The target was a cupin type-2 domain-containing protein from the Nitrospinae/Tectomicrobia group, possibly a single domain of it. Its site was made mostly of loops, notably a long stretch rich in proline and glycine near the C-terminus.

Target sequence: MGFHKWDDFPRRPNIRKGTWRRVIATENVTVQRGEMEPGVTFDGSVHRHPEDQMIIVLEGKMRIRIGDEEDWIDPGDVAVIPGNVFHGGVGVGSDGAEYIEIISGGRMDYLPGYVGPPKNEFKGPGE

Starting design, a 94-residue minibinder: DEEFEVLIENDIYEHKSAYEMTLENLKAFVEALSELFDKKLSSIEKKIDGDRYYIEPKDYYPVYIELDGKTTAVFVSKETLKKLVETLKKELNQ

Co-folded model of the target and the binder:
């Protein structure tokens, strides 16, 4: 509750080398502020979860796969990812990217100290 | 059948992923991890009773576990995996 600055939240590594995240979660919504350095590599991995997700690009651009489609997201634009649709990052612009990610559930598994079943479903290798 | 709760540290999210494994599944998981390190493999796949363990060591590499047709991943370091296998072997020998 209250008014917050992103700089007050820890900057942690994300799942790809050269990517970073800051996370704010409540019981019903999770917001991440993400960073991708120029030159981040992508392996094509995708996952899904029951919660709806939106990605808003603040600076640079990023390319996202949603189901069988993929496209670039420019600053000020939004990707809408319905629940249970496989998605993942597949590209970043030459200047990197900075973005906001909104998930319609309390993703406590994105926070330190969670103990419980894994929540993201991935496509396995060779799928 | 007796089940064991296996806690795997996720180095990216700084949390613990919990898996329920039968003794047979636990032995298969430990065997896969042991073989991966002993033979210095780039990856290993182990299947048992319709379940699947796939491990590909990188700086931040997933351990893929398929249970009941659903695949999940834990992002762990090689060092974390080595400590895990040592711990699980010790518990299996007790």
């Amino acid at each position: 509750m209250g008014f917050h600055k992103w700089d007050d939240f820890p900057r942690r590594p994300n799942i790809r080398k050269g990517t970073w995240r800051r996370v704010i979660a409540t019981e019903n919504v999770t917001v991440q502020r993400g960073e991708m350095e120029p030159g981040v590599t992508f392996d094509g991995s995708v996952h899904r979860h029951p919660e709806d997700q939106m990605i808003i690009v603040l600076e640079g651009k990023m390319r996202i796969r949603i189901g069988d489609e993929e496209d670039w997201i420019d600053p000020g634009d939004v990707a809408v990812i319905p629940g249970n649709v496989f998605h993942g990052g597949v590209g970043v612009g030459s200047d990197g990217a900075e973005y906001i990610e909104i998930i319609s559930g309390g993703r406590m598994d994105y926070l330190p100290g969670y103990v419980g079943p894994p929540k993201n479903e991935f496509k396995g290798p060779g799928e | 059948d007796e089940e064991f709760e296996v806690l795997i540290e996720n180095d990216i999210y700084e949390h613990k992923s919990a898996y329920e494994m039968t003794l047979e599944n636990l032995k298969a998981f430990v065997e896969a991890l042991s073989e991966l390190f002993d033979k210095k493999l780039s990856s290993i796949e182990k299947k048992i009773d319709g379940d699947r363990y796939y491990i590909e060591p990188k700086d931040y590499y997933p351990v893929y576990i398929e249970l009941d047709g659903k695949t999940t991943a834990v992002f762990v370091s090689k060092e974390t995996l080595k400590k895990l296998v040592e711990t699980l072997k010790k518990e299996l020998n007790q």

All structures were computed, and so was every verdict on whether a swap strengthened, weakened or maintained binding; nothing was measured.

The first candidate was E14N+K16R+Y64F+T71S. The binder's Glu14 had formed a salt bridge with target Arg12, its Lys16 had rested on Val115, and its Tyr64 and Thr71 on Phe122. The set was expected to hurt badly. Backbone hydrogen bonds survived and the other three replacements kept their partners, but Asn14 lost the salt bridge, making the missing charge a plausible cause.

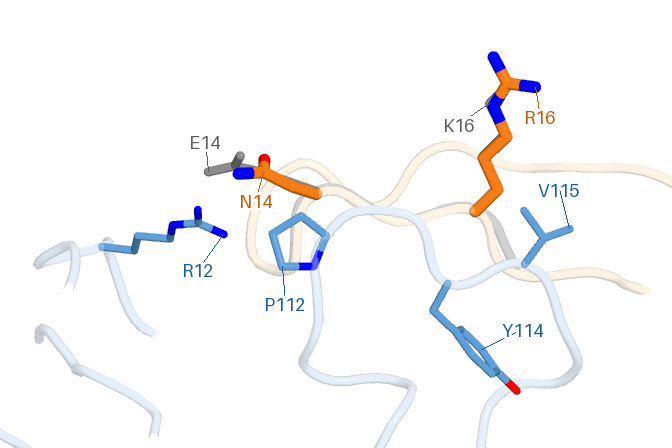
K16R and E14N near target Arg12, Pro112, Tyr114 and Val115, with old side chains gray, new ones orange and target residues blue. Here and below, any dashes link polar atoms that lie close in one sampled model; some don't hold up in repeat predictions, and the text doesn't count them.

In H15N+S17A+P62K+E66K, the outgoing His15 had hydrogen-bonded to the backbone of target Asp109, and Ser17 had grazed Gly116 and Pro118. Pro62 had no steady contact, while Glu66 sat near the target's like-charged Glu127. These swaps were expected to help, and the candidate became the working design. Asn15 bonded to the target backbone at both Asp109 and Leu111, Ala17 settled on Pro118, and Lys62 reached Asp43 and Ser45. Lys66 only brushed Glu127, but the binder's Arg52 now formed a salt bridge there. Better charge matching and extra hydrogen bonds probably contributed, though no swap could be credited alone.

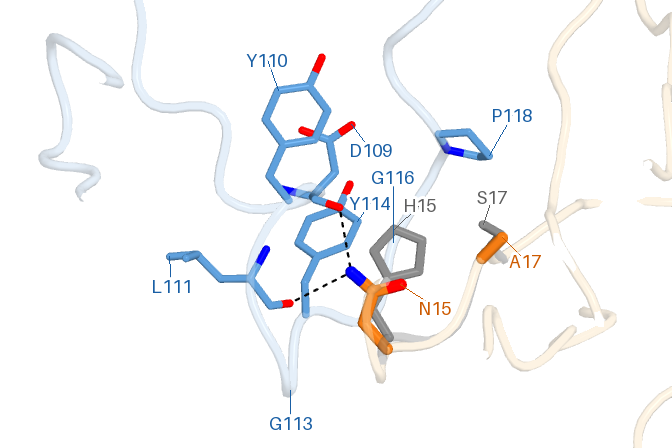
H15N and S17A beside target Asp109, Leu111, Tyr114 and Pro118.

N15D+E56K+D59S+T72D replaced Asn15, with its bonds to the target backbone, and Glu56, which lay near target Asp43. It also changed Asp59, which had contacted target Arg16 and Lys17, and Thr72, which had touched Pro118. This combination was expected to hurt severely. No reliable bound arrangement emerged, so contacts could not explain it. One possibility was that aspartate at 15, unable to donate side-chain hydrogen bonds, suited the target's backbone carbonyls poorly.

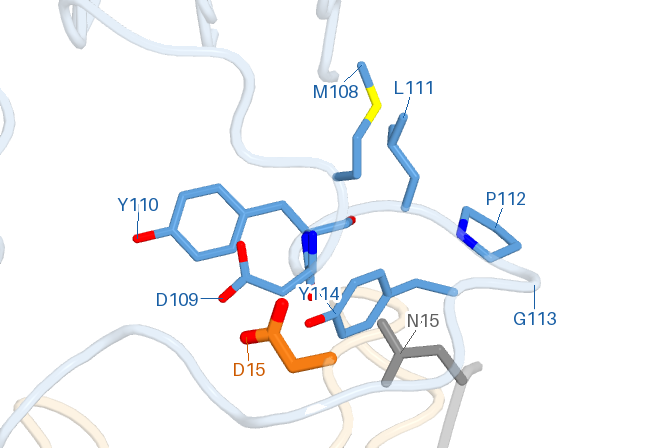
N15D laid onto the working design's pose, near target Asp109, Leu111 and Tyr114.

E14R+K62Y altered two salt-bridging binder residues: Glu14, paired with target Arg12, and Lys62, paired with Asp43. It was expected to hurt. Arg14 put a positive charge beside Arg12, a likely source of repulsion. Tyr62 bonded to the backbone of target Ile15, while the binder's Lys58 took over the bridge to Asp43.

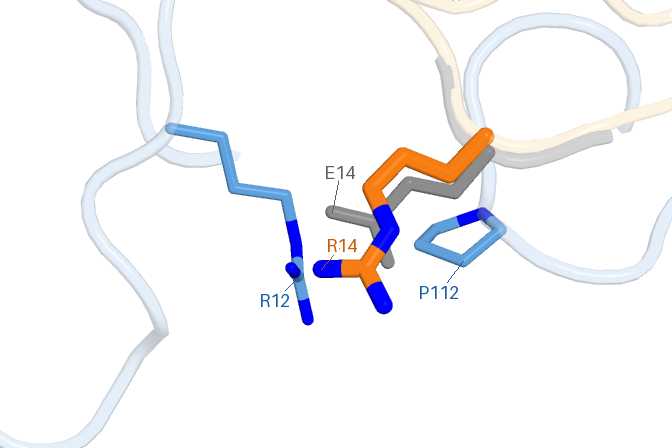
E14R next to target Arg12 and Pro112.

Next came A18W+Y19I, on the binder strand running beside the target's long loop. Ala18 had backbone bonding and packing with target Gly116, and Tyr19 had lain against Pro118. The pair was expected to hurt binding. Both positions kept their partners, but polar contacts with target Arg12, Arg21 and Ser45 disappeared elsewhere. The altered bulk may have shifted the binder's seating.

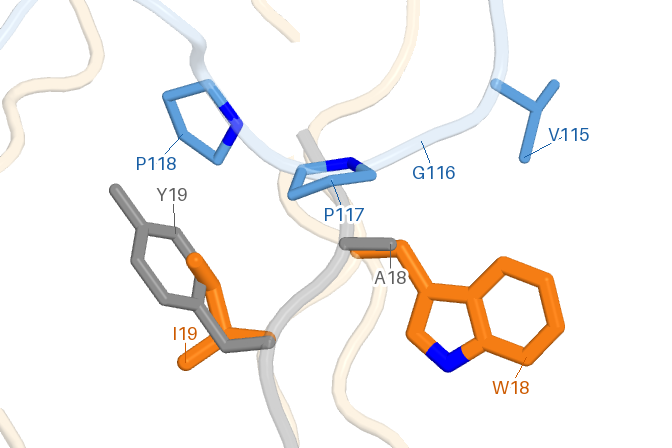
A18W and Y19I along target Val115, Gly116, Pro117 and Pro118.

I12A+D51N changed the binder's loop residue Ile12, which had packed against target Asn14 and Ile15 and made a backbone hydrogen bond to Arg21, along with Asp51, which had no lasting contact. The two swaps were expected to help and were carried forward into the working design. Ala12 kept only the Arg21 bond, and Asn51 stayed clear of the target. Elsewhere, binder Tyr60 gained packing on Ile15, Phe75 on Phe122 and Asn15 on Gly113. The smaller side chain perhaps let the surfaces settle together, though removing a negative charge at 51 could also have mattered.

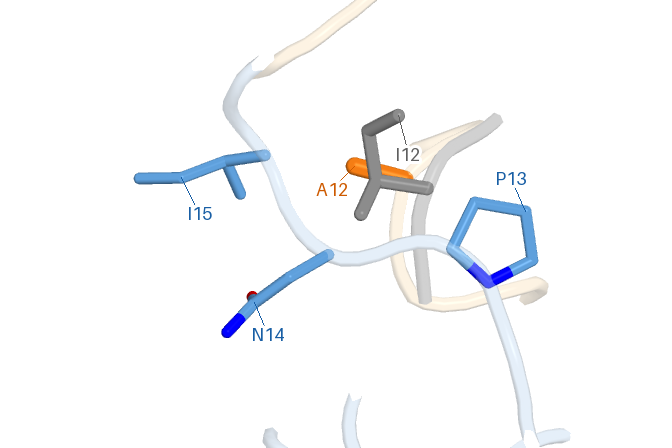
I12A by target Pro13, Asn14 and Ile15.

R52E+T71M addressed the target's tail. There the binder's Arg52 had bonded to the Pro125 backbone and paired with Glu127, and its Thr71 had backbone bonding and packing with Phe122. The swaps were expected to hurt a great deal. Met71 kept its contacts and added Gly124, whereas Glu52 had no steady partner, pointing to the charge reversal near Glu127 as the likelier cause.

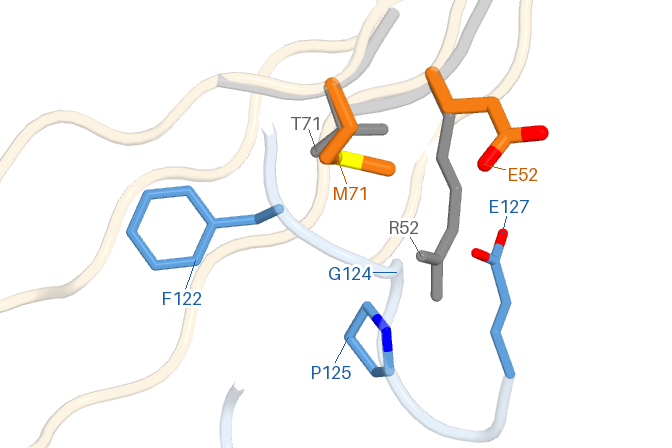
T71M and R52E with target Phe122, Gly124, Pro125 and Glu127.

Before A12S+Y60H+A73K+F75M, the binder's Ala12 had bonded to target Arg21, Tyr60 and Phe75 had packed on Ile15, and Ala73 and Phe75 on Phe122. The candidate was expected to hurt substantially. Ser12 touched Ile15 but lost the Arg21 bond, His60 lost contact, and Met75 only skimmed Ile15. Lys73 gained bonds to Asp43 and Ser45, which apparently could not offset the losses, including the aromatic cover over this hydrophobic patch.

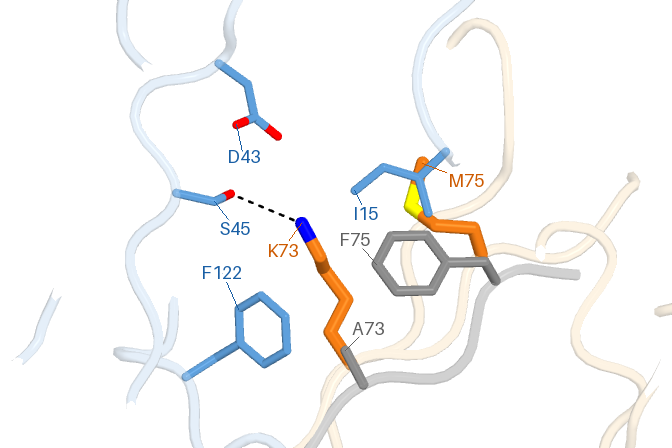
A73K and F75M among target Ile15, Asp43, Ser45 and Phe122.

E14D+K58I shortened the binder's Glu14, which had packed on target Arg12 as well as pairing with it, and replaced Lys58, a marginal neighbour of Asp43. This was expected to hurt badly. Asp14 retained the salt bridge but not the packing on Arg12, and Ile58 pressed against Asp43. Shorter reach or a nonpolar group against a carboxylate could have been responsible.

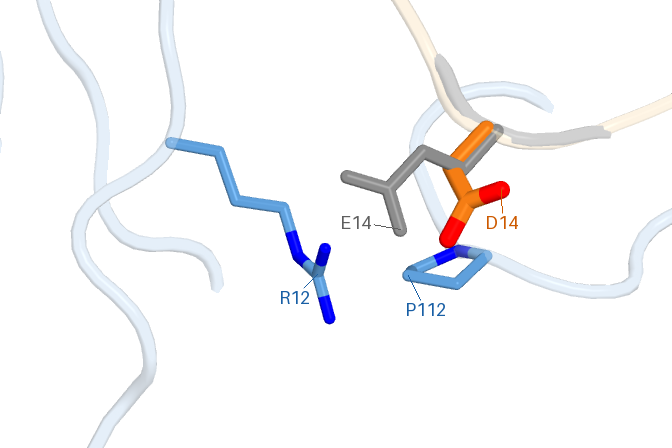
E14D facing target Arg12 and Pro112.

A17S+K62T changed the binder's Ala17, which had rested on target Pro118, and Lys62, which had bonded to Asp43 and Ser45. Binding was expected to stay about the same, and the working design was retained. Ser17 still touched Pro118. Thr62 lost contact, but the binder's Lys58 again picked up Asp43, suggesting that either lysine could serve that charge.

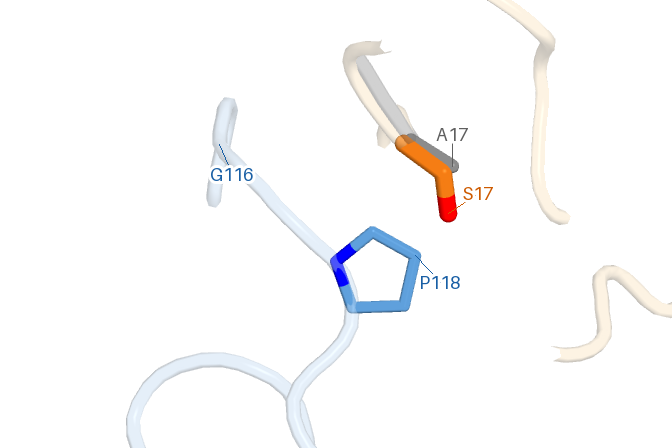
A17S beside target Gly116 and Pro118.

R52M+K66E replaced the binder's Arg52 and Lys66, both of which by then formed salt bridges with target Glu127. The pair was expected to hurt heavily. Met52 merely packed on Pro125, and Glu66 had no stable contact. The acidic tail had lost both positive partners, which probably accounted for the drop.

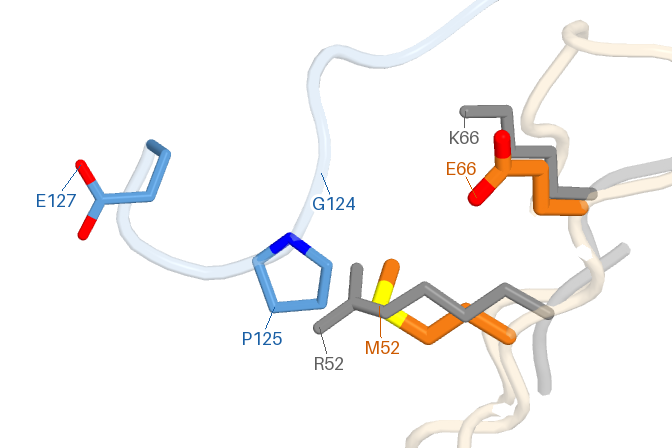
R52M and K66E near target Gly124, Pro125 and Glu127.

In Y13I+R52S, the binder gave up Tyr13, a loop residue packed against target Ile15, Arg21 and Tyr110, and Arg52, its link to Pro125 and Glu127. The change was expected to hurt greatly. Ile13 reached only Arg21, and Ser52 nothing steadily. Neighbouring Glu14 and Asn15 also slipped off target Pro112, so two separate parts of the interface seemed to have loosened.

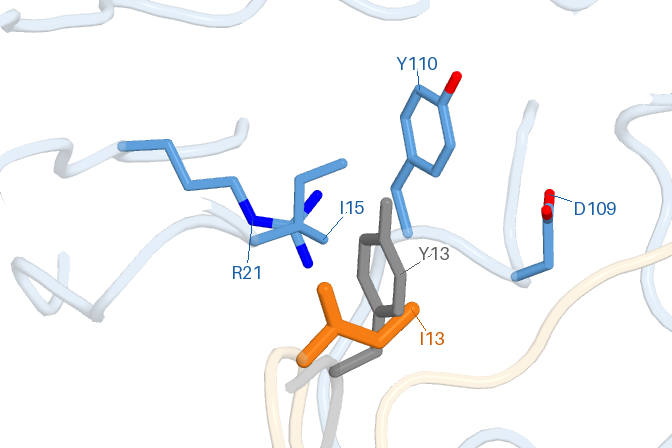
Y13I with target Ile15, Arg21, Asp109 and Tyr110.

Y13I+K70R paired the same tyrosine swap with one at the binder's Lys70, which had lain against target Glu121. It was expected to hurt, though less than the previous candidate. Arg70 kept Glu121 and added a bond to the Lys119 backbone, while the losses around Ile13 recurred. That repetition suggested the tyrosine ring braced the adjoining strand, and the milder result fitted an added cost for losing Arg52.

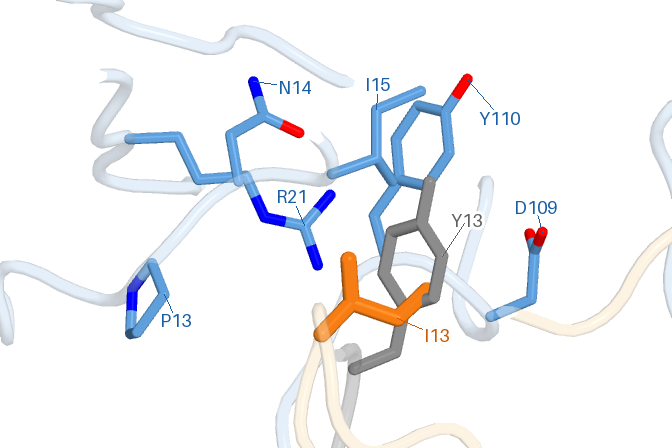
Y13I amid target Pro13, Asn14, Ile15, Arg21 and Tyr110.

E14D+Y19D+D59T+A73R changed four binder residues: Glu14 had engaged target Arg12, Tyr19 Pro118, Asp59 Arg16 and Lys17, and Ala73 Phe122. Together the swaps were expected to hurt severely. The complex could not be modelled with confidence, leaving no contacts to interpret. Placing charges against the nonpolar rings of Pro118 and Phe122 was one possible problem.

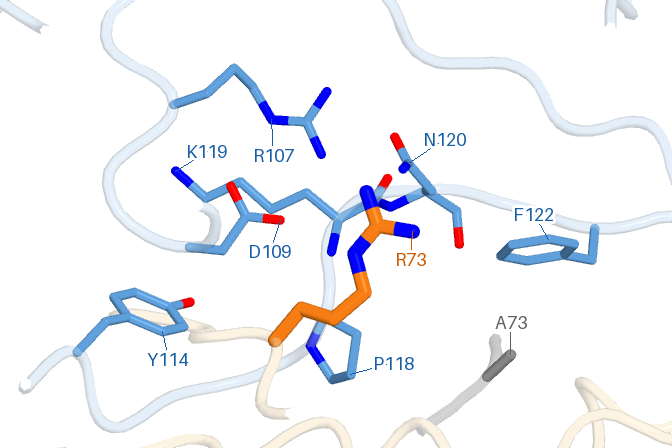
A73R overlaid on the working design's pose, near target Asp109, Tyr114, Pro118 and Phe122.

K16S+R52K swapped the binder's Lys16, which had packed on target Val115 and backbone-bonded to Tyr114 and Gly116, and Arg52, the partner of Pro125 and Glu127. This too was expected to hurt badly. Ser16 kept the same contacts. Lys52 preserved the salt bridge but lost the Pro125 hydrogen bond and the packing on Glu127. Arginine's broad guanidinium group seemed to offer more than charge, although the shorter side chain at 16 may have shared the blame.

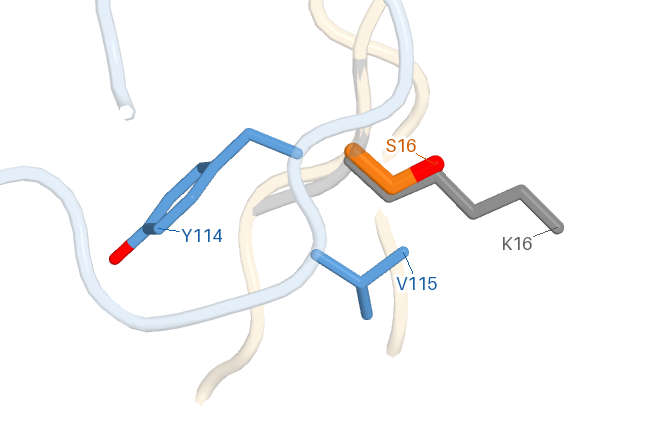
K16S against target Tyr114 and Val115.

Y54N+K58F replaced the binder's Tyr54, which had packed on target Pro125, and Lys58, which had scarcely reached Asp43. These swaps were expected to hurt. Asn54 still touched Pro125 and Phe58 gained Ile15, Arg16 and Asp43, but the binder's Arg52 lost its packing on Glu127. A smaller platform for the tail or a nonpolar ring beside Asp43 may have outweighed the additions.

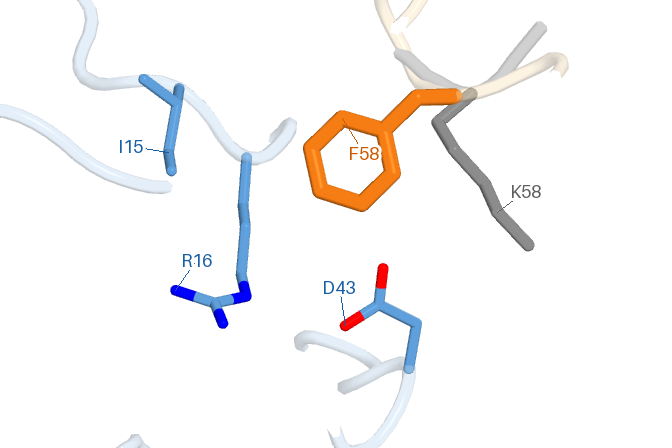
K58F among target Ile15, Arg16 and Asp43.

N15L+A18G+Y19M+D59S altered the binder's Asn15, bonded to target Asp109 and Leu111; Ala18 and Tyr19, packed on Gly116 and Pro118; and Asp59, in contact with Arg16 and Lys17. The set was expected to hurt considerably. Leu15 touched only Tyr114, Gly18 kept just its backbone bonding, Met19 lost contact, and Ser59 retained only packing on Lys17. The cost was probably spread across these losses.

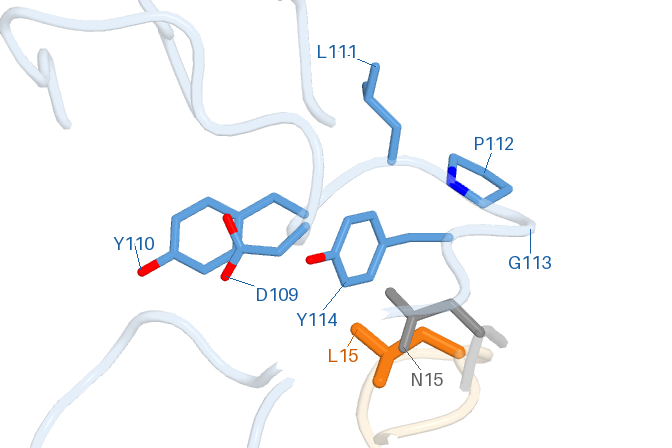
N15L beside target Asp109, Leu111, Pro112 and Tyr114.

E9P+I48S+G50E+Y53F involved four binder positions with no steady target contact. It was expected to leave binding essentially unchanged, and the working design stayed. None of the replacements engaged the target either, which probably explained the tolerance.

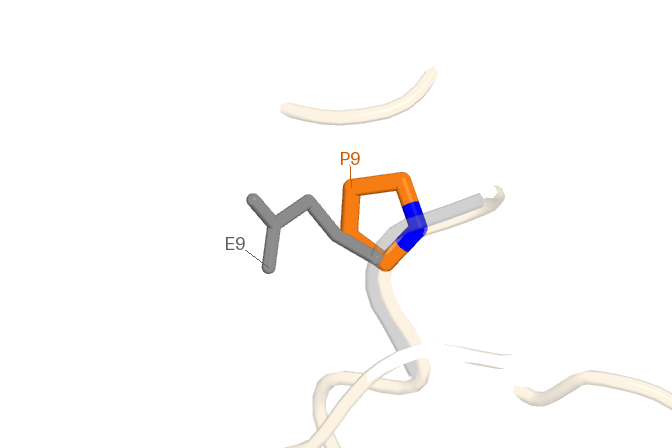
E9P, with no target residue near enough to be drawn.

The best design overall therefore carried I12A+H15N+S17A+D51N+P62K+E66K. It was predicted to bind far better than the start, with a confidently modelled interface.

Final sequence: DEEFEVLIENDAYENKAAYEMTLENLKAFVEALSELFDKKLSSIEKKIDGNRYYIEPKDYYKVYIKLDGKTTAVFVSKETLKKLVETLKKELNQ

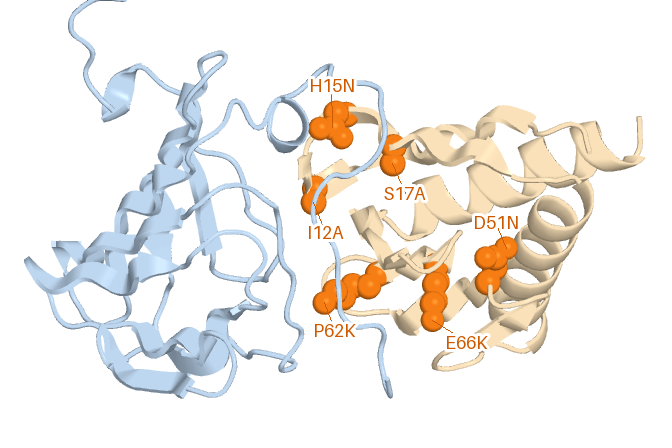
The final complex, with the target pale blue, the binder pale orange and side chains that differ from the start as orange spheres.

For this target, the predictions favored a binder that held the long loop through backbone hydrogen bonds, from positions 14, 16 and 18 to target Gly113, Tyr114 and Gly116, and from 71 to Phe122. Around that framework they favored small alanine at 12, tyrosine at 13, glutamate at 14 for target Arg12, and asparagine at 15 for the backbone of Asp109 and Leu111. The acidic tail was best met by arginine at 52, supported by lysine at 66, while Asp43 could take a lysine from 62 or 58. Binder aromatics at 19, 54, 60, 64 and 75 covered target Pro118, Pro125, Ile15 and Phe122, and Asp59 sat against Arg16 and Lys17.

Because swaps always came in groups, these preferences remained inferences. The predictions argued against replacing Arg52 or Glu14, even with the same charge, and against putting like charges near target Arg12 or Glu127. They also disfavored trimming the aromatic contacts or giving up the amide at 15. New contacts elsewhere did not appear to repay those losses.